Q: What is the target, and where does the binder sit on it?

A: It is Spt5, a transcription elongation factor. The site is a beta-strand edge flanked by helices. Structures and effects on binding all come from computation; nothing here is measured.

Q: The target sequence is MIYTVRTTSGREEIVIDIIMTKVKNEGLGIKAVFHPAELKGYIFIEGKLGDIYKAVQGLLHIKGVIDKPVNLSEIQHFLERKKDKIKIEKEDIVEIIGGPFKGERGKIERIDKVKDEVTVELLEAAIPIPVTISSELVKLVKRHKTEPSETQETEAKKEGSVFDKLGE

The starting minibinder, the initial reference, is NEPAYFFKFRGVYFVAFGVPSFAVAKLFKPYAQFLLENEDGDEEEKEIIREFYELFKELVEAMEEGASEEELEEIFRKALEVAEKQ

Folding the sequences together gives this model.
């Protein structure tokens, strides 16, 4: 059976590498472990549920095991989703999608392409404290440059399309 | 005991302990087909995806026909070699 394991976002591949070593050393009944890059904070493990618990026991980046088996069609539908790699630019409004600031919105103050990190100034914080997080932990809500015609039509409809503007 | 095979192909990091299960092979065959139909890269990238698809198609067919574990492993190793080309 294939099960889902929750991990710290951004640590999925590190967790898989640790699990690989542990399975080899302990002879656990695990057949496969995999992670689609677009699915943050989750990995898939094929094996006996008891052995999956043993494989993840004591690991720092594990948040839990979902003991309901995953349907192959659910995994397939996720894998076949269109990849929308939206470039994040300075001054963009983003939403944090992982970590302790999950659900917060902020403005991009700095982008470090070498470290793959962004510095976000939280919009709702009473104190303007920038936070630096992995760029994979943000999603675009509003582009800092918006064409006037698109902005007016989008605002008039307001059906969730406002975050889909990319740097033109 | 069993060798660990790992690869990263088109945004999926994958580790297998031995030959993949039929369930996993059935997952990656249609995924490779999806990639081939939606890849906008050059002809070299499309050819790599096509090879990957054909090998997983062959793997699924061999599993359905009850091929030996040695035959299945040979097909899977070829797929790993293709995945390393990118």
């Amino acid at each position: 059976m294939i099960y889902t394991v929750r991990t710290t976002s951004g640590r999925e591949e590190i967790v898989i590498d640790i699990i690989m070593t542990k399975v080899k050393n302990e002879g656990l009944g695990i057949k496969a472990v995999f992670h689609p890059a677009e699915l943050k904070g989750y990995i898939f493990i094929e094996g006996k549920l008891g052995d999956i618990y043993k494989a993840v026991q004591g690991l720092l980046h594990i948040k839990g095991v979902i003991d309901k088996p995953v349907n192959l069609s659910e995994i397939q539908h996720f894998l076949e989703r269109k990849k929308d790699k939206i470039k994040i630019e300075k001054e963009d409004i983003v939403e944090i999608i992982g970590g302790p600031f999950k659900g917060e919105r902020g403005k991009i103050e700095r982008i470090d392409k070498v470290k793959d990190e962004v510095t976000v100034e939280l919009l709702e914080a009473a104190i303007p404290i920038p936070v630096t997080i992995s760029s994979e932990l943000v999603k675009l809500v509003k582009r800092h440059k918006t064409e006037p015609s698109e902005t007016q039509e989008t605002e008039a409809k307001k059906e969730g399309s406002v975050f889909d503007k990319l740097g033109e | 005991n069993e060798p660990a095979y790992f690869f990263k192909f088109r945004g999926v990091y994958f580790v297998a302990f031995g030959v993949p299960s039929f369930a996993v092979a059935k997952l990656f065959k249609p995924y490779a087909q999806f990639l081939l139909e939606n890849e906008d890269g050059d002809e070299e990238e499309k050819e790599i995806i096509r090879e990957f698809y054909e090998l997983f198609k062959e793997l699924v067919e061999a599993m359905e026909e009850g091929a030996s574990e040695e035959e299945l492993e040979e097909i899977f190793r070829k797929a790993l070699e293709v995945a390393e080309k990118q």

How do they meet?

A: The binder's second strand pairs with the target's backbone from Lys31 to His35. Its side chains reach the target helix carrying Glu13 to Lys24, while the binder's first helix lies against the target's Leu72 to Glu80.

Q: The first candidate is G11V/Y31R. The binder's loop residue Gly11 makes a backbone hydrogen bond with target Ala37, and its helical Tyr31 rests on target Leu79. Is predicted binding worse?

A: Yes, far worse. No reliable pose emerges, so contacts cannot explain it. Valine may strain a turn that suits glycine, but neither mutation is isolated.

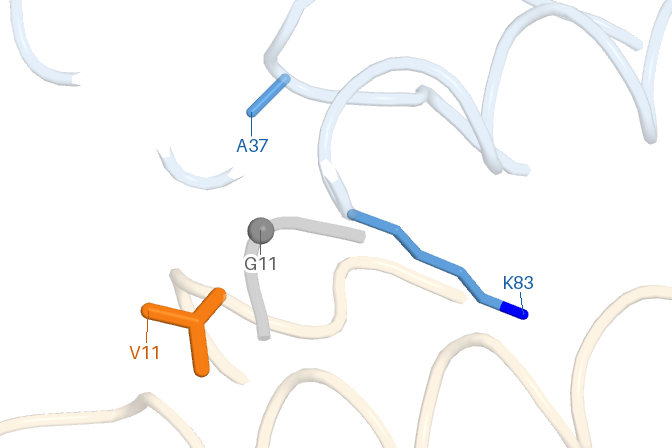
G11V near target Ala37 and Lys83, with the old side chain gray, the new one orange and target residues blue. In every panel, a dashed line is a polar contact in that particular model; the description keeps to bonds found in a majority of the models.

Q: In V24I/P30N, both on the binder's first helix, Val24 only grazes target Ala32 and Glu46, and Pro30 lies against target Gln76. Is predicted affinity enhanced?

A: Yes, greatly, and this becomes the reference. Binder Ile24 reaches target Phe34, as does binder Val12 now, and Asn30 adds a hydrogen bond to target Gln76. Fuller hydrophobic packing and a polar partner for the glutamine could both contribute.

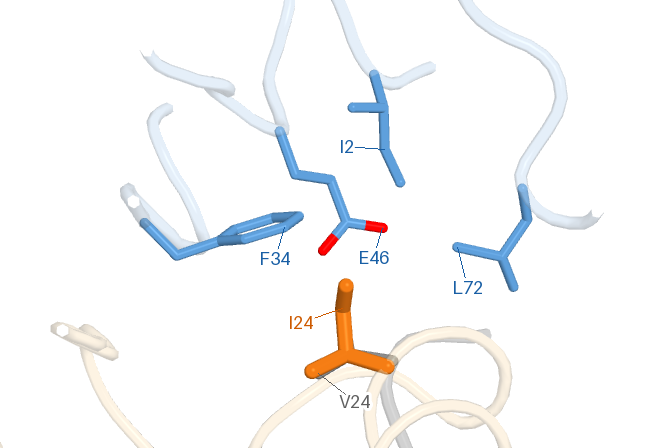
V24I, with the old binder laid onto the new pose, beside target Ile2, Phe34, Glu46 and Leu72.

Q: Next is Y13R/L27F. On the binder's strand, Tyr13 packs against target Glu13, Ile16 and Asp17 and hydrogen-bonds to Asp17. Its helical Leu27 touches target Phe34, Ile75, Gln76 and Leu79. Is this worth pursuing?

A: No, predicted binding is worse. Arg13 forms a salt bridge with target Asp17 but leaves Ile16, while Phe27 gains target Leu72 and loses Phe34 and Leu79. The charge pair may not repay the lost hydrophobic contact.

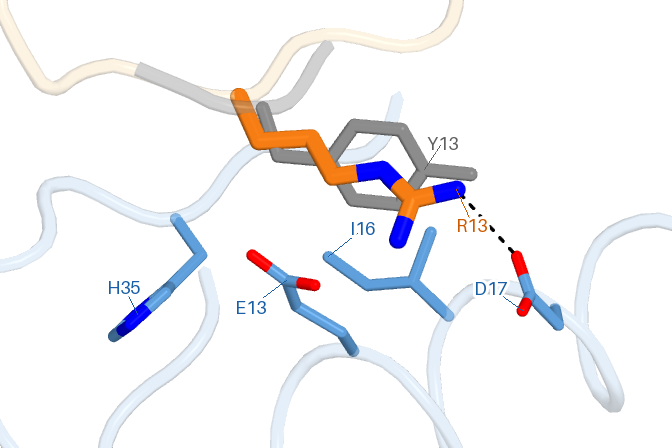
Y13R beside target Glu13, Ile16, Asp17 and His35.

Q: Y13S/S21N replaces the same tyrosine and the binder's loop residue Ser21, which hydrogen-bonds to target Glu46. Is it a better binder than the reference?

A: No, it is predicted to be much poorer. Asn21 keeps the bond to target Glu46. Ser13 bonds to target Glu13 but reaches neither Ile16 nor Asp17, which makes the missing ring the likelier cause.

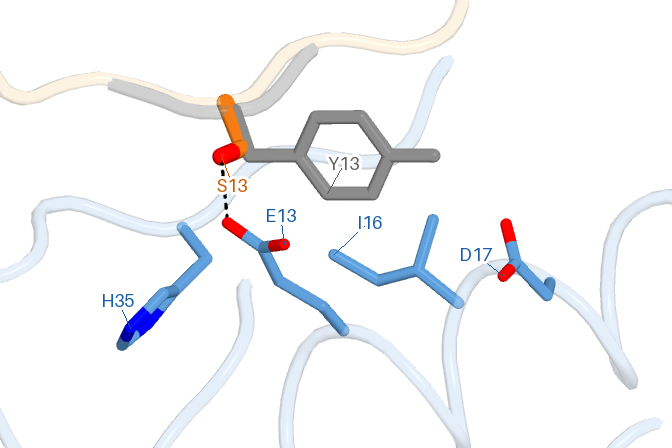
Y13S with target Glu13, Ile16, Asp17 and His35.

Q: In R10Q/L27M, the binder's loop residue Arg10 has no lasting contact in the reference, and Leu27 sits between target Phe34 and the neighboring helix. Does binding suffer?

A: No, it is computed to be about the same, and the reference stays. Gln10 hydrogen-bonds to target Lys83. Met27 keeps target Phe34 and Gln76, trading Ile75 and Leu79 for Leu72. A flexible hydrophobic chain seems an acceptable substitute.

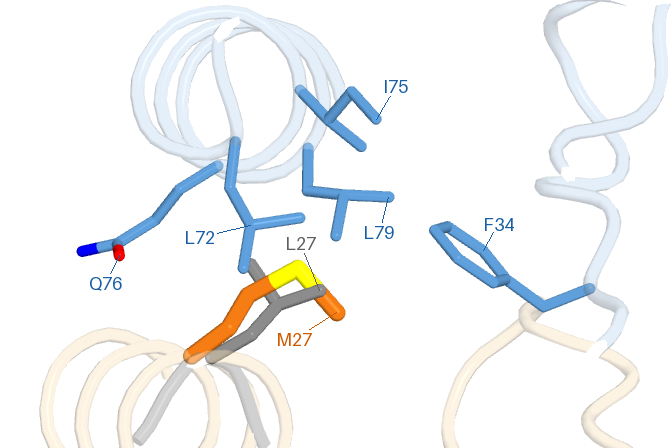
L27M among target Phe34, Leu72, Ile75, Gln76 and Leu79.

Q: N1Y/Y13W changes the binder's Asn1, which has no stable partner, and Tyr13, which spans target Glu13, Ile16 and Asp17. Does affinity rise?

A: No, predicted affinity falls. Tyr1 finds target Lys24, but Trp13 lies on target Glu13 and His35, away from Ile16 and Asp17. Binder Lys8 also loses its salt bridge to target Glu13. Being aromatic is apparently not enough; tyrosine's shape and hydroxyl may both matter.

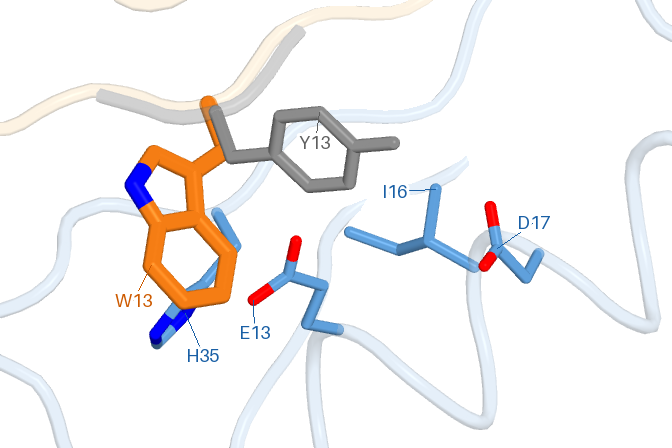
Y13W beside target Glu13, Ile16, Asp17 and His35.

Q: Y13I/Y31F removes the binder's Tyr13, with its bond to target Asp17, and Tyr31, which covers target Leu79. Is it promising for binding?

A: No, the prediction is far worse. Phe31 still covers target Leu79. Ile13 keeps the backbone bond to target His35 but packs only on Glu13, and binder Val15 loses target Ile16. Isoleucine probably lacks the reach, and it has no hydroxyl.

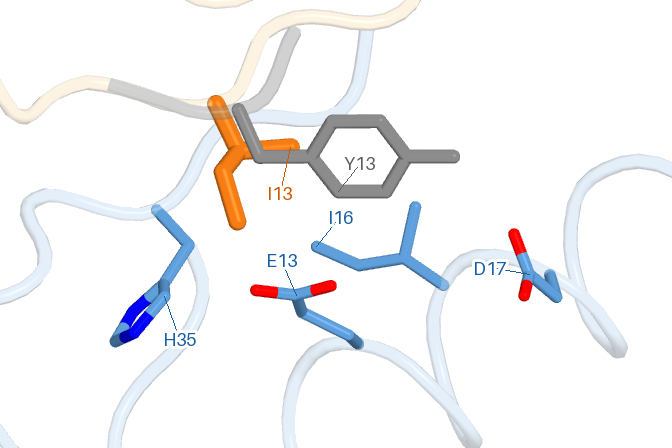
Y13I with target Glu13, Ile16, Asp17 and His35.

Q: In A16R/A23M, the binder's strand residue Ala16 brushes target Lys31 and Ala32, and its helical Ala23 just reaches target Leu72. Does this beat the reference?

A: No, modelled binding is much poorer. Arg16 packs against target Ala32 and Met23 against Leu72, but binder Tyr13 loses packing on target Asp17, and binder Phe17 on Lys31. The added bulk may disturb the fit, and arginine brings positive charge near a lysine.

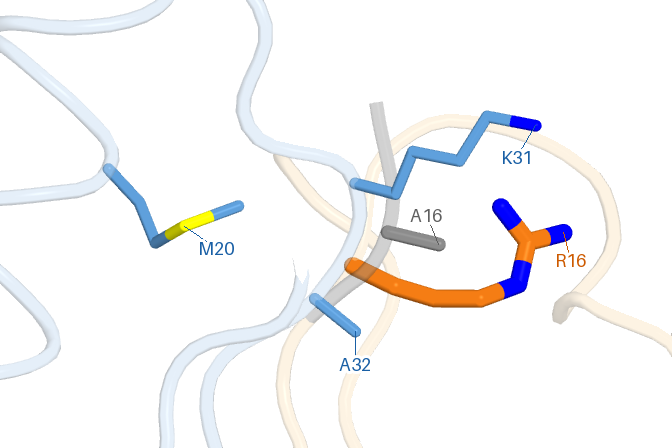
A16R near target Met20, Lys31 and Ala32.

Q: Consider F17E/N30K. The binder's strand residue Phe17 nestles among target Met20, Val23, Lys24, Ile30 and Lys31, and Asn30 bonds to target Gln76. Is binding weaker?

A: Yes, in the prediction. Glu17 loses packing on target Ile30 and Lys31 and forms no salt bridge with either lysine. Lys30 touches target Gln76 without the hydrogen bond. A charge in a largely greasy pocket, the lost bond, or both could be responsible.

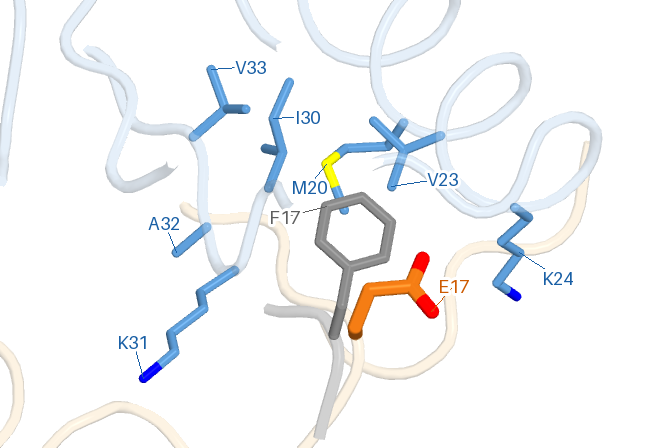
F17E among target Met20, Val23, Lys24 and Ile30 to Val33.

Q: L27Y/D40W changes the binder's Leu27, against target Phe34, Ile75, Gln76 and Leu79, and its loop residue Asp40, which touches nothing consistently. Is affinity enhanced?

A: No, computed affinity is sharply diminished. Trp40 reaches target Lys113, and Tyr27 swaps target Ile75 and Leu79 for Leu72. Binder Ile24 loses target Phe34, and binder Asn30 its bond to Gln76, suggesting that the larger ring displaces its neighbors on the helix.

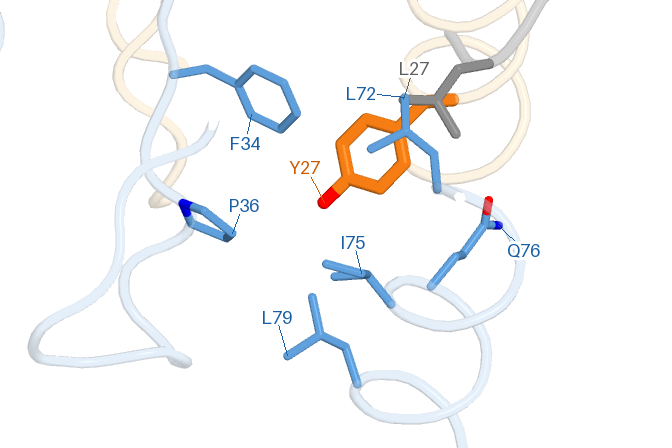
L27Y among target Phe34, Pro36, Leu72, Ile75, Gln76 and Leu79.

Q: In A4S/F17Y, Ala4 on the binder's first strand touches target Met20 and Lys24, sharing them with binder Phe17. Is this worth taking further?

A: No, it is expected to bind worse. Ser4 holds no steady contact. Tyr17 hydrogen-bonds to the target backbone at Met20 and Lys24 but gives up packing on Ile30 and Lys31. This patch seems to prefer nonpolar groups, though either hydroxyl could be at fault.

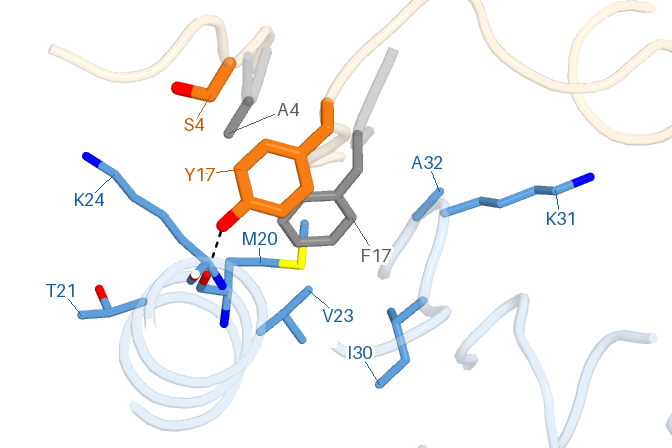
F17Y and A4S near target Met20, Val23, Lys24, Ile30 and Lys31.

Q: S21A/L27K replaces the binder's Ser21, bonded to target Glu46, and Leu27, packed between target Phe34 and the helix. Is it the better binder?

A: No, it is predicted to be far poorer, with no dependable pose to inspect. Burying lysine among hydrophobic residues is probably costly, and alanine cannot make serine's side-chain hydrogen bond.

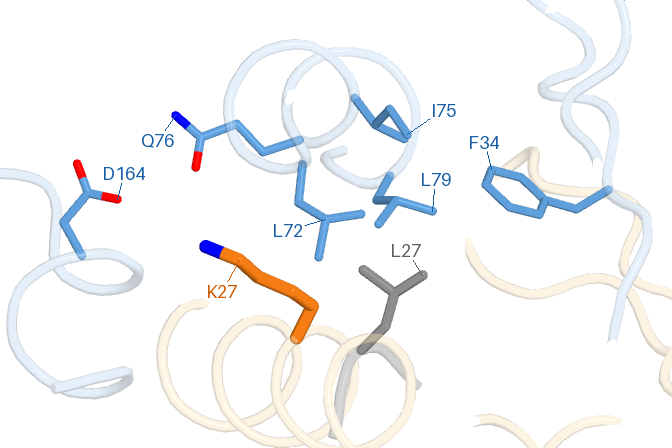
L27K with target Phe34, Leu72, Ile75, Gln76, Leu79 and Asp164.

Q: V12I/F14I alters the binder's pairing strand, where Val12 touches target Phe34, and Phe14 touches target Ala32 and Phe34. Does it bind worse?

A: No, it is predicted to bind better and becomes the reference, retaining V24I/P30N. Ile12 bridges target Phe34 and Leu79, while Ile14 keeps only Phe34. Beta-branched residues suit strands, and the pair may fit more snugly around that ring, though their contributions cannot be separated.

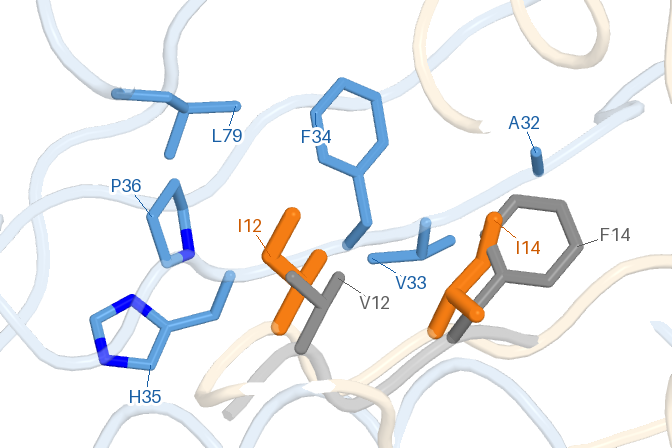
V12I and F14I beside target Ala32 to Pro36 and Leu79.

Q: In Y31R/F34W, the binder's helical Tyr31 and Phe34 rest on target Leu79 and Glu80, respectively. Does affinity improve?

A: No, modelled affinity drops. Arg31 forms a salt bridge with target Glu38, and Trp34 adds target Lys83. However, Leu79 loses packing from binder positions 12 and 31, and binder Leu27 leaves target Ile75. Hydrophobic losses may outweigh the gains.

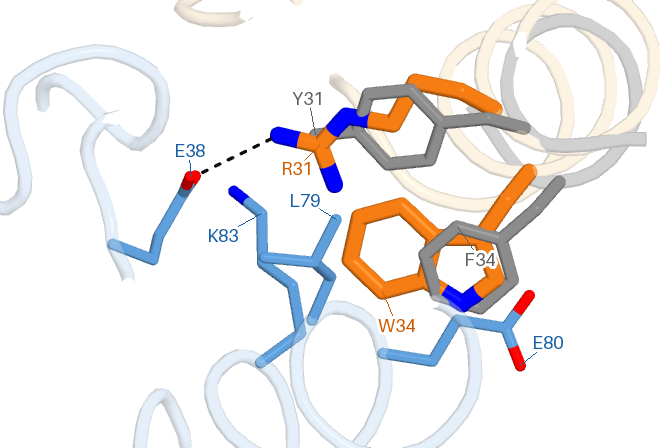
F34W and Y31R near target Glu38, Leu79, Glu80 and Lys83.

Q: A16T/Y31R again replaces the binder's tyrosine on target Leu79, along with Ala16, which skims target Lys31 and Ala32. Is it worth pursuing?

A: Not for binding, which is predicted to be about unchanged. Thr16 makes equally slight contact. Arg31 pairs with target Glu38 and also bonds to the Leu79 backbone, perhaps offsetting similar packing losses. Arginine here is therefore not necessarily harmful.

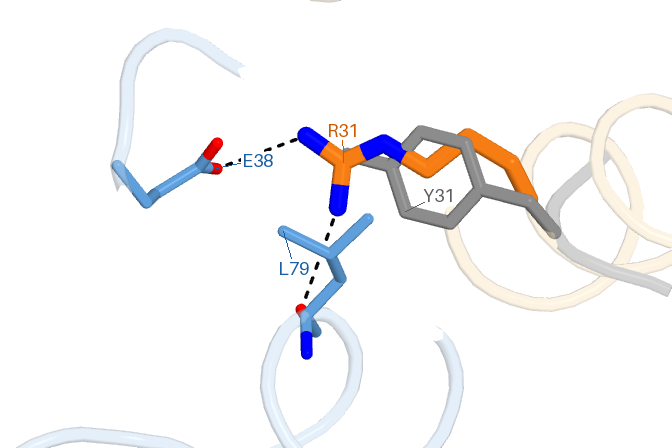
Y31R beside target Glu38 and Leu79.

Q: In I12L/V15E, the binder's Ile12 bridges target Phe34 and Leu79, and its strand residue Val15 packs against target Ile16 and Met20. Is this better than the reference?

A: No, computed binding is far poorer. Leu12 leaves both partners for target Pro36. Glu15 keeps valine's contacts but puts negative charge on a hydrophobic patch close to target Asp17. Repulsion and lost packing are both plausible causes.

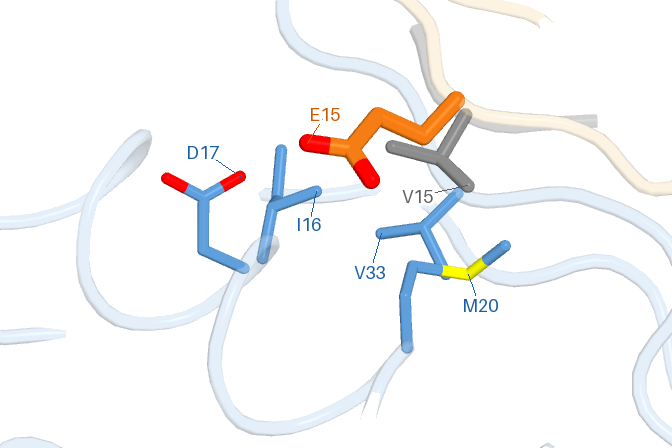
V15E near target Ile16, Asp17, Met20 and Val33.

Q: F34W/L35V changes the binder's Phe34, on target Glu80, and its helical neighbor Leu35, which has no persistent contact. Is binding worse?

A: No, the prediction is about the same, so the reference holds. Trp34 still lies on target Glu80, and Val35 stays out of contact. This edge of the interface seems to accept either ring.

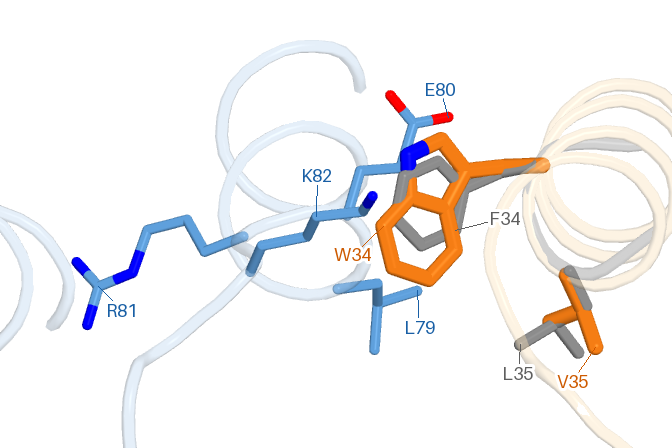
F34W and L35V near target Leu79, Glu80, Arg81 and Lys82.

Q: I14V/I24A shortens two binder isoleucines that both touch target Phe34. Is affinity enhanced?

A: No, predicted affinity is greatly diminished. Val14 still touches target Phe34, whereas Ala24 loses it and merely grazes Glu46. A gap at binder position 24 is the likelier cause, although both mutations remove packing volume.

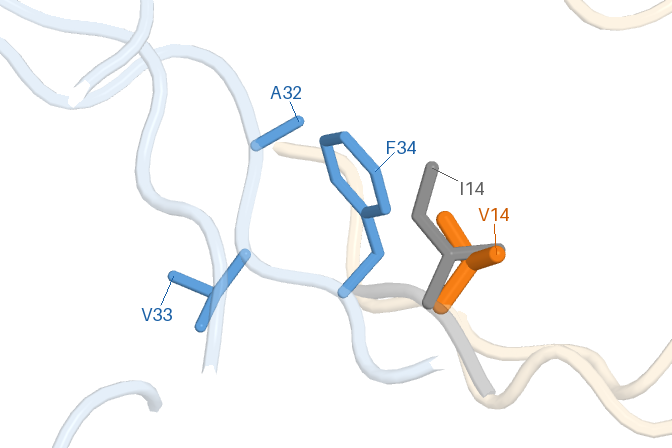
I14V beside target Ala32, Val33 and Phe34.

Q: Which design comes out best overall?

A: The one carrying V12I/F14I/V24I/P30N, predicted to bind far better than the start, with a confidently modelled interface. Its sequence is NEPAYFFKFRGIYIVAFGVPSFAIAKLFKNYAQFLLENEDGDEEEKEIIREFYELFKELVEAMEEGASEEELEEIFRKALEVAEKQ

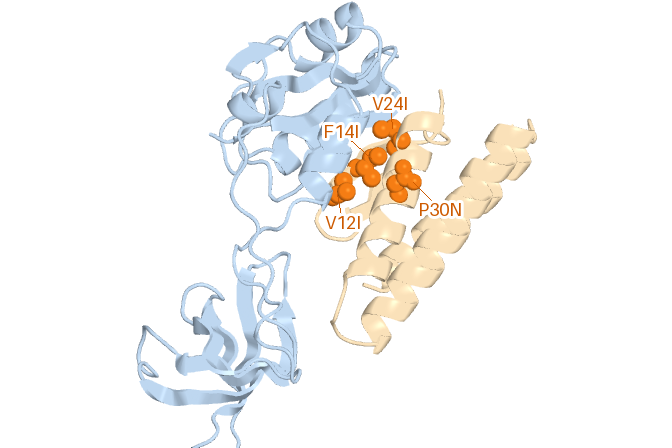
The final complex, with the target pale blue, the binder pale orange and side chains that differ from the start as orange spheres.

Q: What does this target want from a binder?

A: The predictions favor a strand whose backbone pairs with target Lys31, Val33, His35 and Ala37, through binder positions 17, 15, 13 and a glycine at 11. They also favor aliphatic side chains around target Phe34: isoleucine at binder 12, 14 and 24, and leucine or methionine at 27.

Against the target's Glu13 to Lys24 helix, the favored binder residues are Tyr13, which both packs and hydrogen-bonds, and nonpolar Ala4, Val15 and Phe17. Around this core, binder Lys8, Ser21 and Asn30 supply polar partners for target Glu13, Glu46 and Gln76. Binder positions 10, 31, 34 and 35 look more forgiving.

Since the mutations come in pairs, individual blame is inferred. Still, the predictions argue against replacing binder Tyr13, placing charges at 15, 17 or 27, putting rings at 27, enlarging 16 and 23 together, or shrinking 24. A new salt bridge or hydrogen bond does not reliably repay lost hydrophobic packing.